Scientist: How does a small helical binder grip a surface that mixes exposed aromatic rings and methionines with charges of both signs? The site is on a DUF3304 domain-containing protein from Gammaproteobacteria.

Target: MRKSLPVLVFDAIWTLLPRWGRWLAGALLVGYLVWFLAIKESFGGAYLVLNNLMDRPISYVYVNGNMGPNAFAFDGFNAGGGKSAGPYDISGKTVTIEWELDMTRAQKEAGYRFEKHKVTLPMPERKQGDRYFYTLIMPNNEVQVRWSPEFGAFKDVIATYRTRKN

Starting 75-residue minibinder: MISEELARRILEAFREYYRENKKLRLSDDELFSPEALEDFTFEDLQDVFEQYNIFLSEQDASDFYSQLRFEVRER

Folding the sequences together gives this model.
């Protein structure tokens, strides 16, 4: 086997490196691969969850072009929804939430019609382990969004809307 | 999970619903048009499924309805 001049120069340089220098280069490569894999795993897919505090059902929600779940109307104690959809890639500096208000039979008879709504919000900070992107639709079509590692991201807010009947 | 047979029964139920309740004879392309579904609520879907003996879980019916409303939104 004939070695080219560039290969002979490389071999000479590599053999001239001190033993600790070759060990250090290997350690840096391994460190880089570990760092790369850890960073790549930090931003896995996300599941969309919808919670609804309106007295109207929601036909669908749409989050940065991804279809999320639907929700029943708030019943005065439990928020509608809680189902998940996904996983999706939910990223960017902003998030656009689009939803459609449905009607109960009583609401349809009272003259309500489908309503389409859209809002763009700052993207909340996603932390390591966050797997769920929560959207909360509130009275007067106000919207809050949160990242969460587990279900129940809006328990605190939902509790403040309970109208409890004893 | 909607089988091919169940999907066919759903299609026929929608065709009969429009014929009986809206007095419309719609082609298959028209059954799920924006015009046909302009006032079609989830409770209306539940009524159709009950009237024509379509047995889906509430979750599956909700998922079907959400996809239907979303597709109408795109057209």
């Amino acid at each position: 086997m004939r070695k080219s001049l560039p290969v002979l120069v490389f071999d000479a340089i590599w053999t001239l490196l001190p033993r600790w220098g070759r060990w250090l280069a290997g350690a840096l490569l391994v460190g880089y691969l570990v760092w790369f894999l850890a960073i790549k795993e930090s931003f896995g897919g996300a599941y969309l969850v919808l919670n609804n505090l309106m007295d109207r059902p929601i036909s669908y929600v749409y989050v940065n072009g991804n279809m999320g779940p639907n929700a029943f109307a708030f019943d005065g104690f439990n928020a509608g929804g809680g189902k998940s959809a996904g996983p999706y890639d939910i990223s960017g500096k902003t998030v656009t939430i689009e939803w459609e208000l449905d009607m109960t039979r009583a609401q349809k008879e009272a003259g309500y019609r489908f309503e389409k709504h859209k809002v763009t919000l700052p993207m909340p900070e996603r932390k390591q382990g966050d797997r769920y992107f929560y959207t909360l639709i509130m009275p007067n079509n106000e919207v809050q969004v949160r990242w969460s590692p587990e279900f129940g991201a809006f328990k605190d807010v939902i509790a403040t809307y309970r109208t409890r009947k004893n | 999970m909607i089988s091919e047979e169940l999907a066919r029964r759903i299609l026929e139920a929608f065709r009969e619903y429009y014929r009986e309740n809206k007095k419309l004879r719609l082609s298959d392309d028209e059954l799920f048009s924006p015009e046909a579904l302009e006032d079609f609520t989830f409770e209306d879907l539940q009524d159709v499924f009950e009237q024509y003996n379509i047995f889906l879980s509430e979750q599956d019916a909700s998922d079907f309805y959400s996809q239907l409303r979303f597709e109408v939104r795109e057209r």

Colleague: It has to cover the nonpolar groups while giving nearby polar ones suitable partners. All the structures here are models, so every effect on binding is computed rather than measured.

Scientist: What about T41F + F70R? The binder's loop residue Thr41 rests on target Met103, and Phe70, in helix 3, on target Tyr62 and Met67.

Colleague: Predicted binding is much weaker, with no reliable pose. Arginine may suit that nonpolar patch poorly, but the bulkier Phe41 could also be responsible.

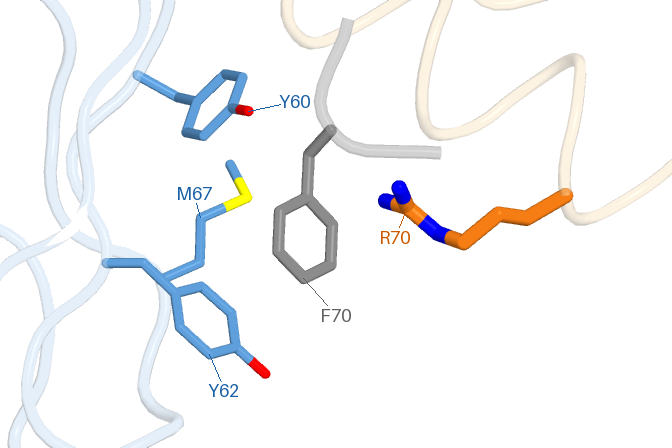
F70R overlaid on the earlier pose near target Tyr60, Tyr62 and Met67, with the old side chain gray, the new one orange and target residues blue. In every panel, a dashed line is a polar contact in that particular model; the discussion ignores those that don't recur across predictions.

Scientist: And R69E? Arg69, in helix 3, lies against target Ser59, Tyr60 and Phe114 and forms a salt bridge with Glu100.

Colleague: It is computed to be highly unfavorable, and the binder has no dependable placement. Reversing the charge probably turns attraction to target Glu100 into repulsion, while shortening the surface available for packing.

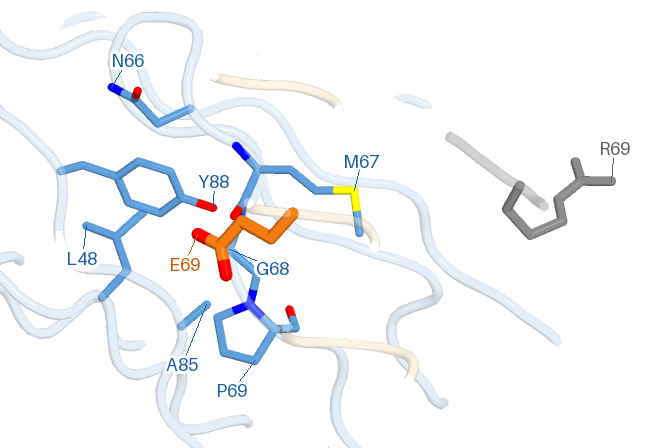
R69E overlaid on the earlier pose, with target residues including Asn66, Met67 and Tyr88.

Scientist: F42Y? In helix 2, Phe42 packs against target Phe72, and its backbone hydrogen-bonds to Asp102.

Colleague: That variant is predicted to bind better and becomes the current lead. Tyr42 keeps both contacts, while several along helix 3 rearrange. The added hydroxyl has no evident partner, so the reason for the gain is unclear.

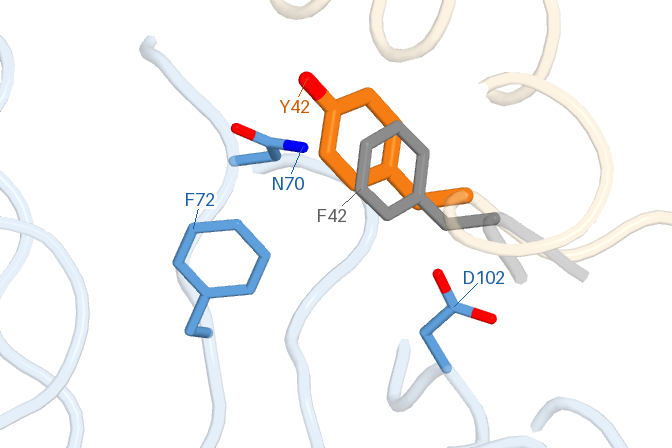
F42Y with target Asn70, Phe72 and Asp102.

Scientist: R73S + E74Q? In helix 3, Arg73 pairs with target Glu98 and leans on Lys116, while Glu74 has no lasting contact.

Colleague: The pair is superior by the score and is carried forward. Ser73 hydrogen-bonds to target Tyr60 and, through a backbone bond, to Lys116. Gln74 remains unengaged. Removing a positive charge beside that lysine may offset the lost salt bridge, though neither substitution is isolated.

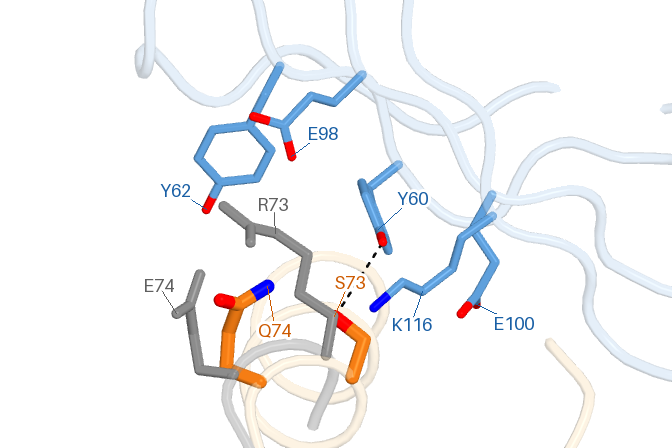
R73S + E74Q with target Tyr60, Glu98 and Lys116.

Scientist: Y42E + E58L? Tyr42 has those contacts with target Phe72 and Asp102, and Glu58, in helix 3, only grazes target Phe72 and Lys83.

Colleague: This is predicted to be very harmful, leaving no convincing pose. Glu42 would remove a ring and bring an acid near target Asp102, although Leu58 may contribute too.

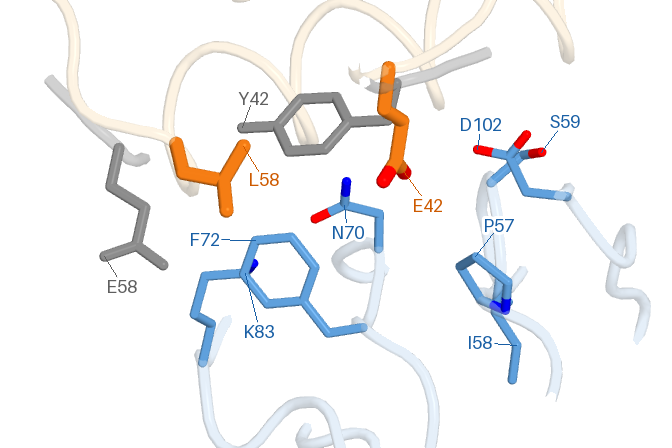
Y42E + E58L overlaid on the earlier pose near target Phe72, Lys83 and Asp102.

Scientist: Y42V + S66T? Alongside Tyr42, that changes Ser66 in helix 3, which hydrogen-bonds to the backbone of target Ser59 and touches Tyr60.

Colleague: The variant is far inferior by the score. Val42 keeps the backbone bond but trades target Phe72 for packing on Pro57 and Asp102. Thr66 keeps serine's contacts and adds target Met67. Lost aromatic packing is plausible, as is strain from two beta-branched residues in helices.

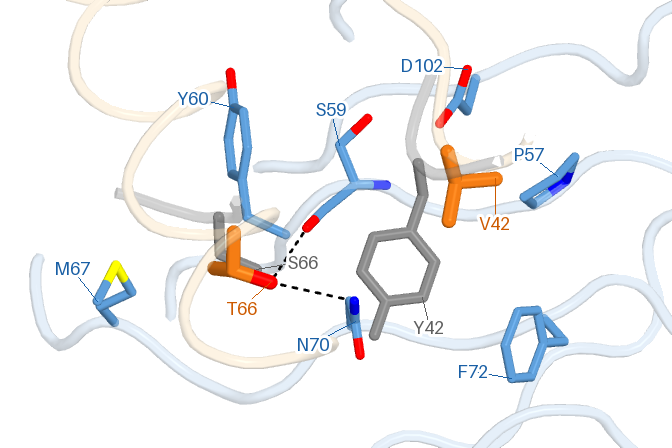
Y42V + S66T with target Pro57, Ser59, Tyr60 and Phe72.

Scientist: E43Q + S66N? Glu43, in helix 2, touches target Thr104 and hydrogen-bonds to the backbone of Arg105. Ser66 still holds target Ser59.

Colleague: It is predicted to bind much worse, without a settled pose. Gln43 gives up a charge, and asparagine may be too large where serine meets the target backbone. The two effects cannot be separated.

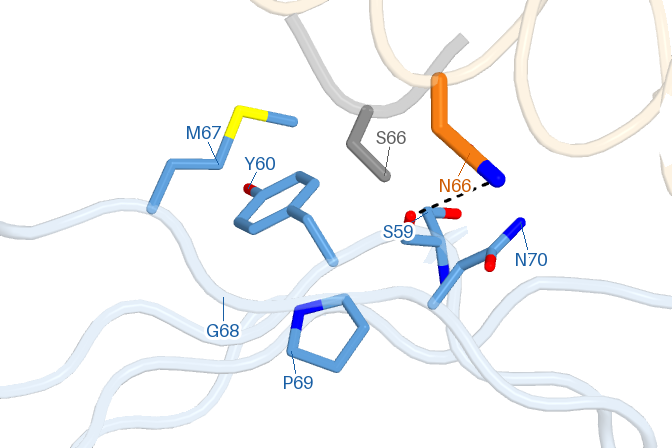
S66N with target Ser59, Tyr60, Met67 and Asn70.

Scientist: E43Y + Q59A? Glu43 sits at target Thr104 and Arg105, and the binder's Gln59, in helix 3, brushes target Lys83 and Ser84.

Colleague: Predicted binding is about unchanged, so the current lead stays. Tyr43 loses the hydrogen bond but packs against target Phe72, Thr104 and Arg105, while Ala59 makes no steady contact. Packing may compensate, which suggests position 43 need not be acidic.

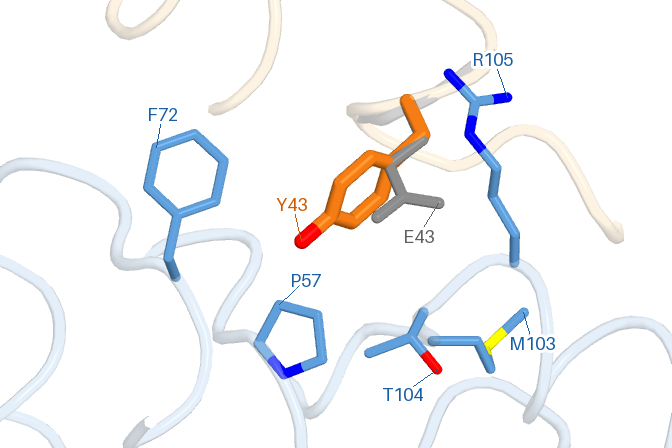
E43Y with target Phe72, Thr104 and Arg105.

Scientist: E43N + Y65F? Besides changing Glu43, that alters Tyr65 in helix 3, which packs on target Ser59 and Asp102 and hydrogen-bonds to the latter.

Colleague: The combination is computed to be strongly unfavorable, with no trustworthy pose. Phenylalanine lacks the hydroxyl for that bond, and the short Asn43 may replace neither glutamate's bond nor tyrosine's packing.

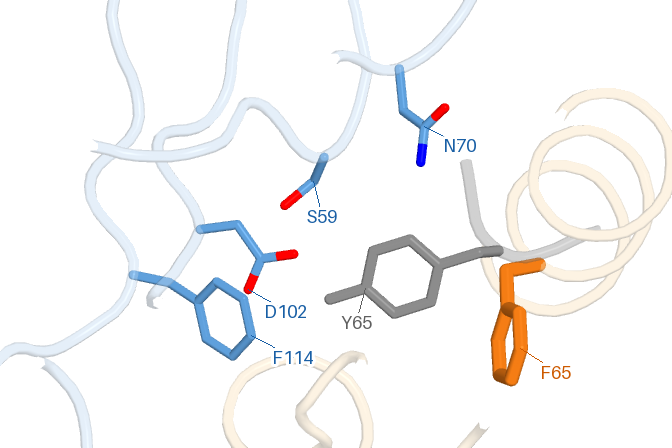
Y65F overlaid on the earlier pose near target Ser59, Asn70 and Asp102.

Scientist: E38M + R69F? The binder's loop residue Glu38 skims target Phe114, and Arg69 has its packing and its bridge to target Glu100.

Colleague: Predicted binding is far weaker, and no clear pose emerges. A ring cannot replace the salt bridge, which fits the R69E result, though Met38 is not cleared.

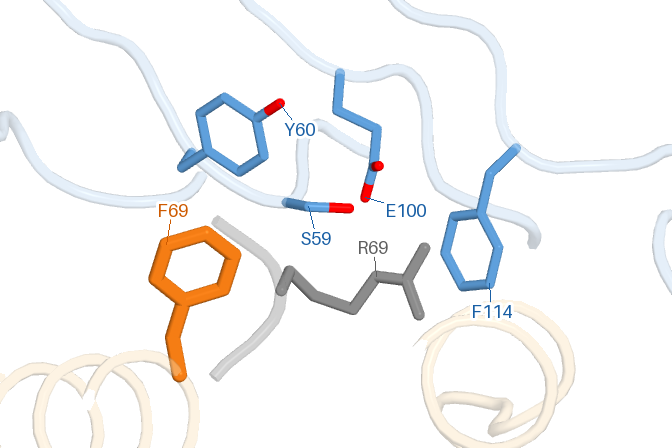
R69F overlaid on the earlier pose near target Tyr60, Glu100 and Phe114.

Scientist: D47I + Q67A? Asp47, in helix 2, forms a salt bridge with target Arg105, and Gln67, in helix 3, lightly touches target Met67.

Colleague: These are predicted to be harmless but bring no gain, and are not kept. Ile47 only grazes target Arg105, and Ala67 grazes Tyr62 and Met67. The binder's Asp63 and Ser66 gain packing on that methionine. The salt bridge appears dispensable in this setting.

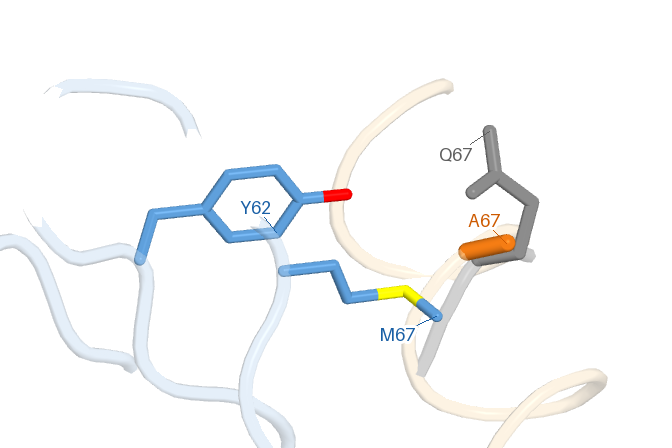
Q67A with target Tyr62 and Met67.

Scientist: S62N + F70Y? Ser62, in helix 3, hydrogen-bonds to target Asn70, and the binder's Phe70 now lies on target Tyr60 and Tyr62.

Colleague: Predicted binding is stronger, making this the current lead. Asn62 keeps the hydrogen bond and adds packing on target Asn70, Tyr70 retains both ring contacts, and Asp63 picks up target Met67. Slightly larger side chains that preserve existing contacts may fit more snugly, but either substitution could account for the gain.

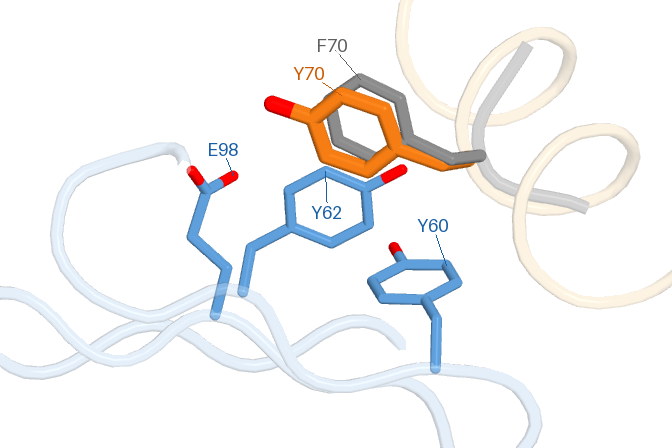
F70Y with target Tyr60, Tyr62 and Glu98.

Scientist: D39L + D63Q? Loop residue Asp39 meets target Lys108 through packing, a salt bridge and a backbone hydrogen bond. Asp63, in helix 3, touches target Met67.

Colleague: The variant is about level by the score and is not adopted. Leu39 keeps the backbone bond and packing and also reaches target Arg113, perhaps offsetting the lost bridge. Gln63 stays on target Met67.

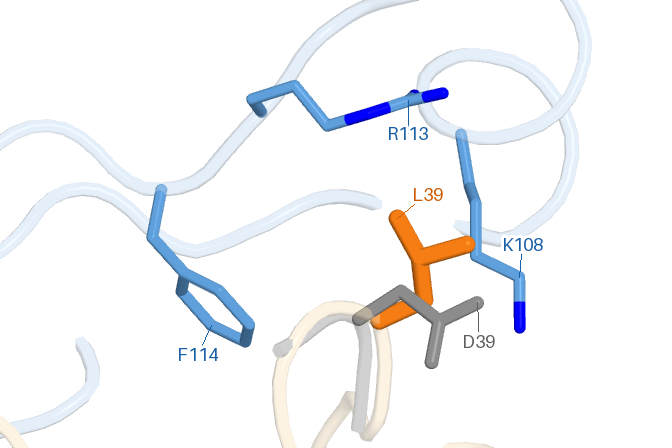
D39L with target Lys108, Arg113 and Phe114.

Scientist: E38M + S66Q? Glu38 is at the edge of target Phe114, and Ser66 sits against target Ser59 and Tyr60.

Colleague: That is predicted to be very harmful. Met38 still only skims the ring. Gln66 shifts to target Met67, Pro69 and Asn70 and bonds to the backbone of Gly68. The binder also loses Glu58's salt bridge to target Lys83. Every larger residue at position 66 has accompanied a steep drop, suggesting limited room, though always with a second substitution.

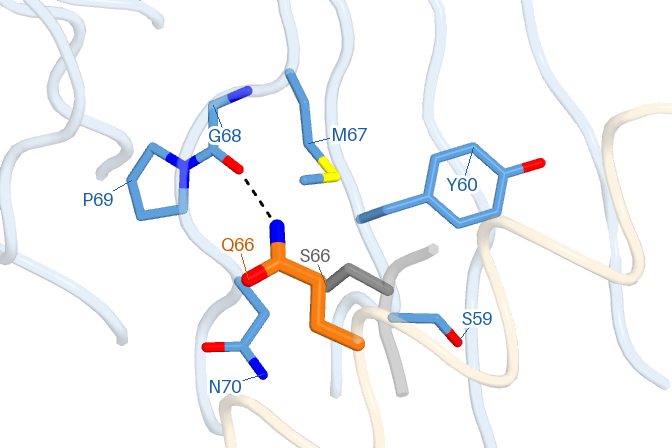
S66Q with target Ser59, Met67, Gly68 and Asn70.

Scientist: What does D39L do alone, given Asp39's contacts with target Lys108?

Colleague: It is predicted to bind far worse, with no reliable pose. Losing the salt bridge may matter, but the contacts do not explain why the same substitution is tolerated alongside D63Q.

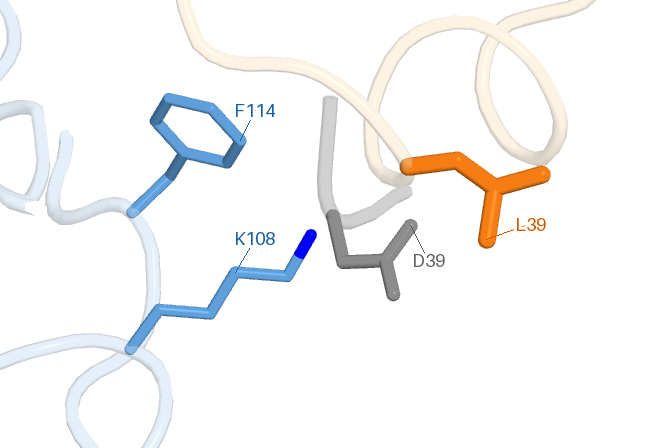
D39L overlaid on the earlier pose near target Lys108 and Phe114.

Scientist: F40N + R69Y? Phe40, in the binder's loop, just reaches target Phe114, while Arg69 packs there and pairs with target Glu100.

Colleague: It is computed to be very unfavorable, again lacking a credible pose. Tyrosine cannot supply the positive charge, consistent with the other replacements of Arg69, though losing the Phe40 ring may also count.

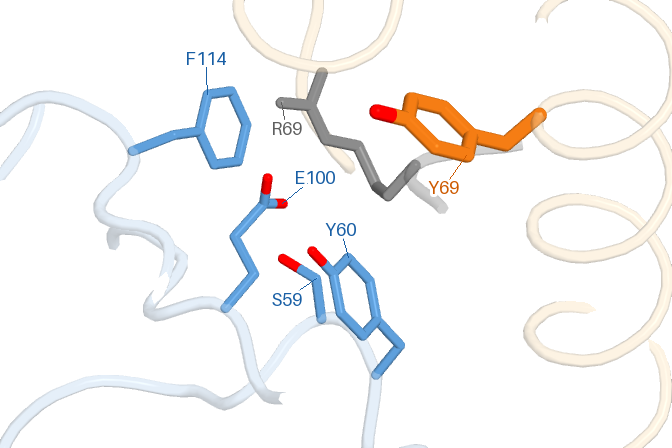
R69Y overlaid on the earlier pose near target Tyr60, Glu100 and Phe114.

Scientist: Which design comes out best?

Colleague: The one carrying F42Y + S62N + F70Y + R73S + E74Q. It is predicted to bind far better than the start, with a confidently modeled interface.

Final sequence: MISEELARRILEAFREYYRENKKLRLSDDELFSPEALEDFTYEDLQDVFEQYNIFLSEQDANDFYSQLRYEVSQR

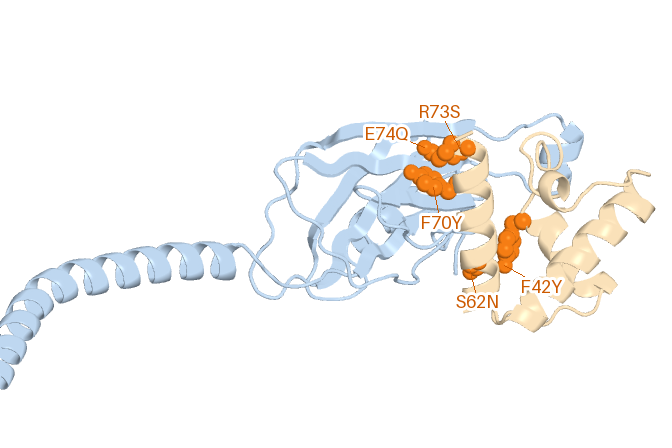
The final complex, with the target pale blue, the binder pale orange and side chains that differ from the start as orange spheres.

Scientist: So what does this target want from a binder?

Colleague: The predictions favor arginine at binder position 69, facing target Glu100, and tyrosine at 42, against target Phe72. With less certainty, because the substitutions come in pairs, they favor a small serine at 66 by the target backbone, Tyr65 bonding to target Asp102, and an aromatic ring at 70 over the target's tyrosines. Asn62 and Ser73 supply further hydrogen bonds.

Binder acids at 39, 43, 44 and 47 face target Arg105 and Lys108. Asp39 is safer kept, while 43 and 47 tolerate some replacements. The predictions argue against replacing Arg69, enlarging Ser66, removing the rings at 42 or 70, and placing acids beside the target's own.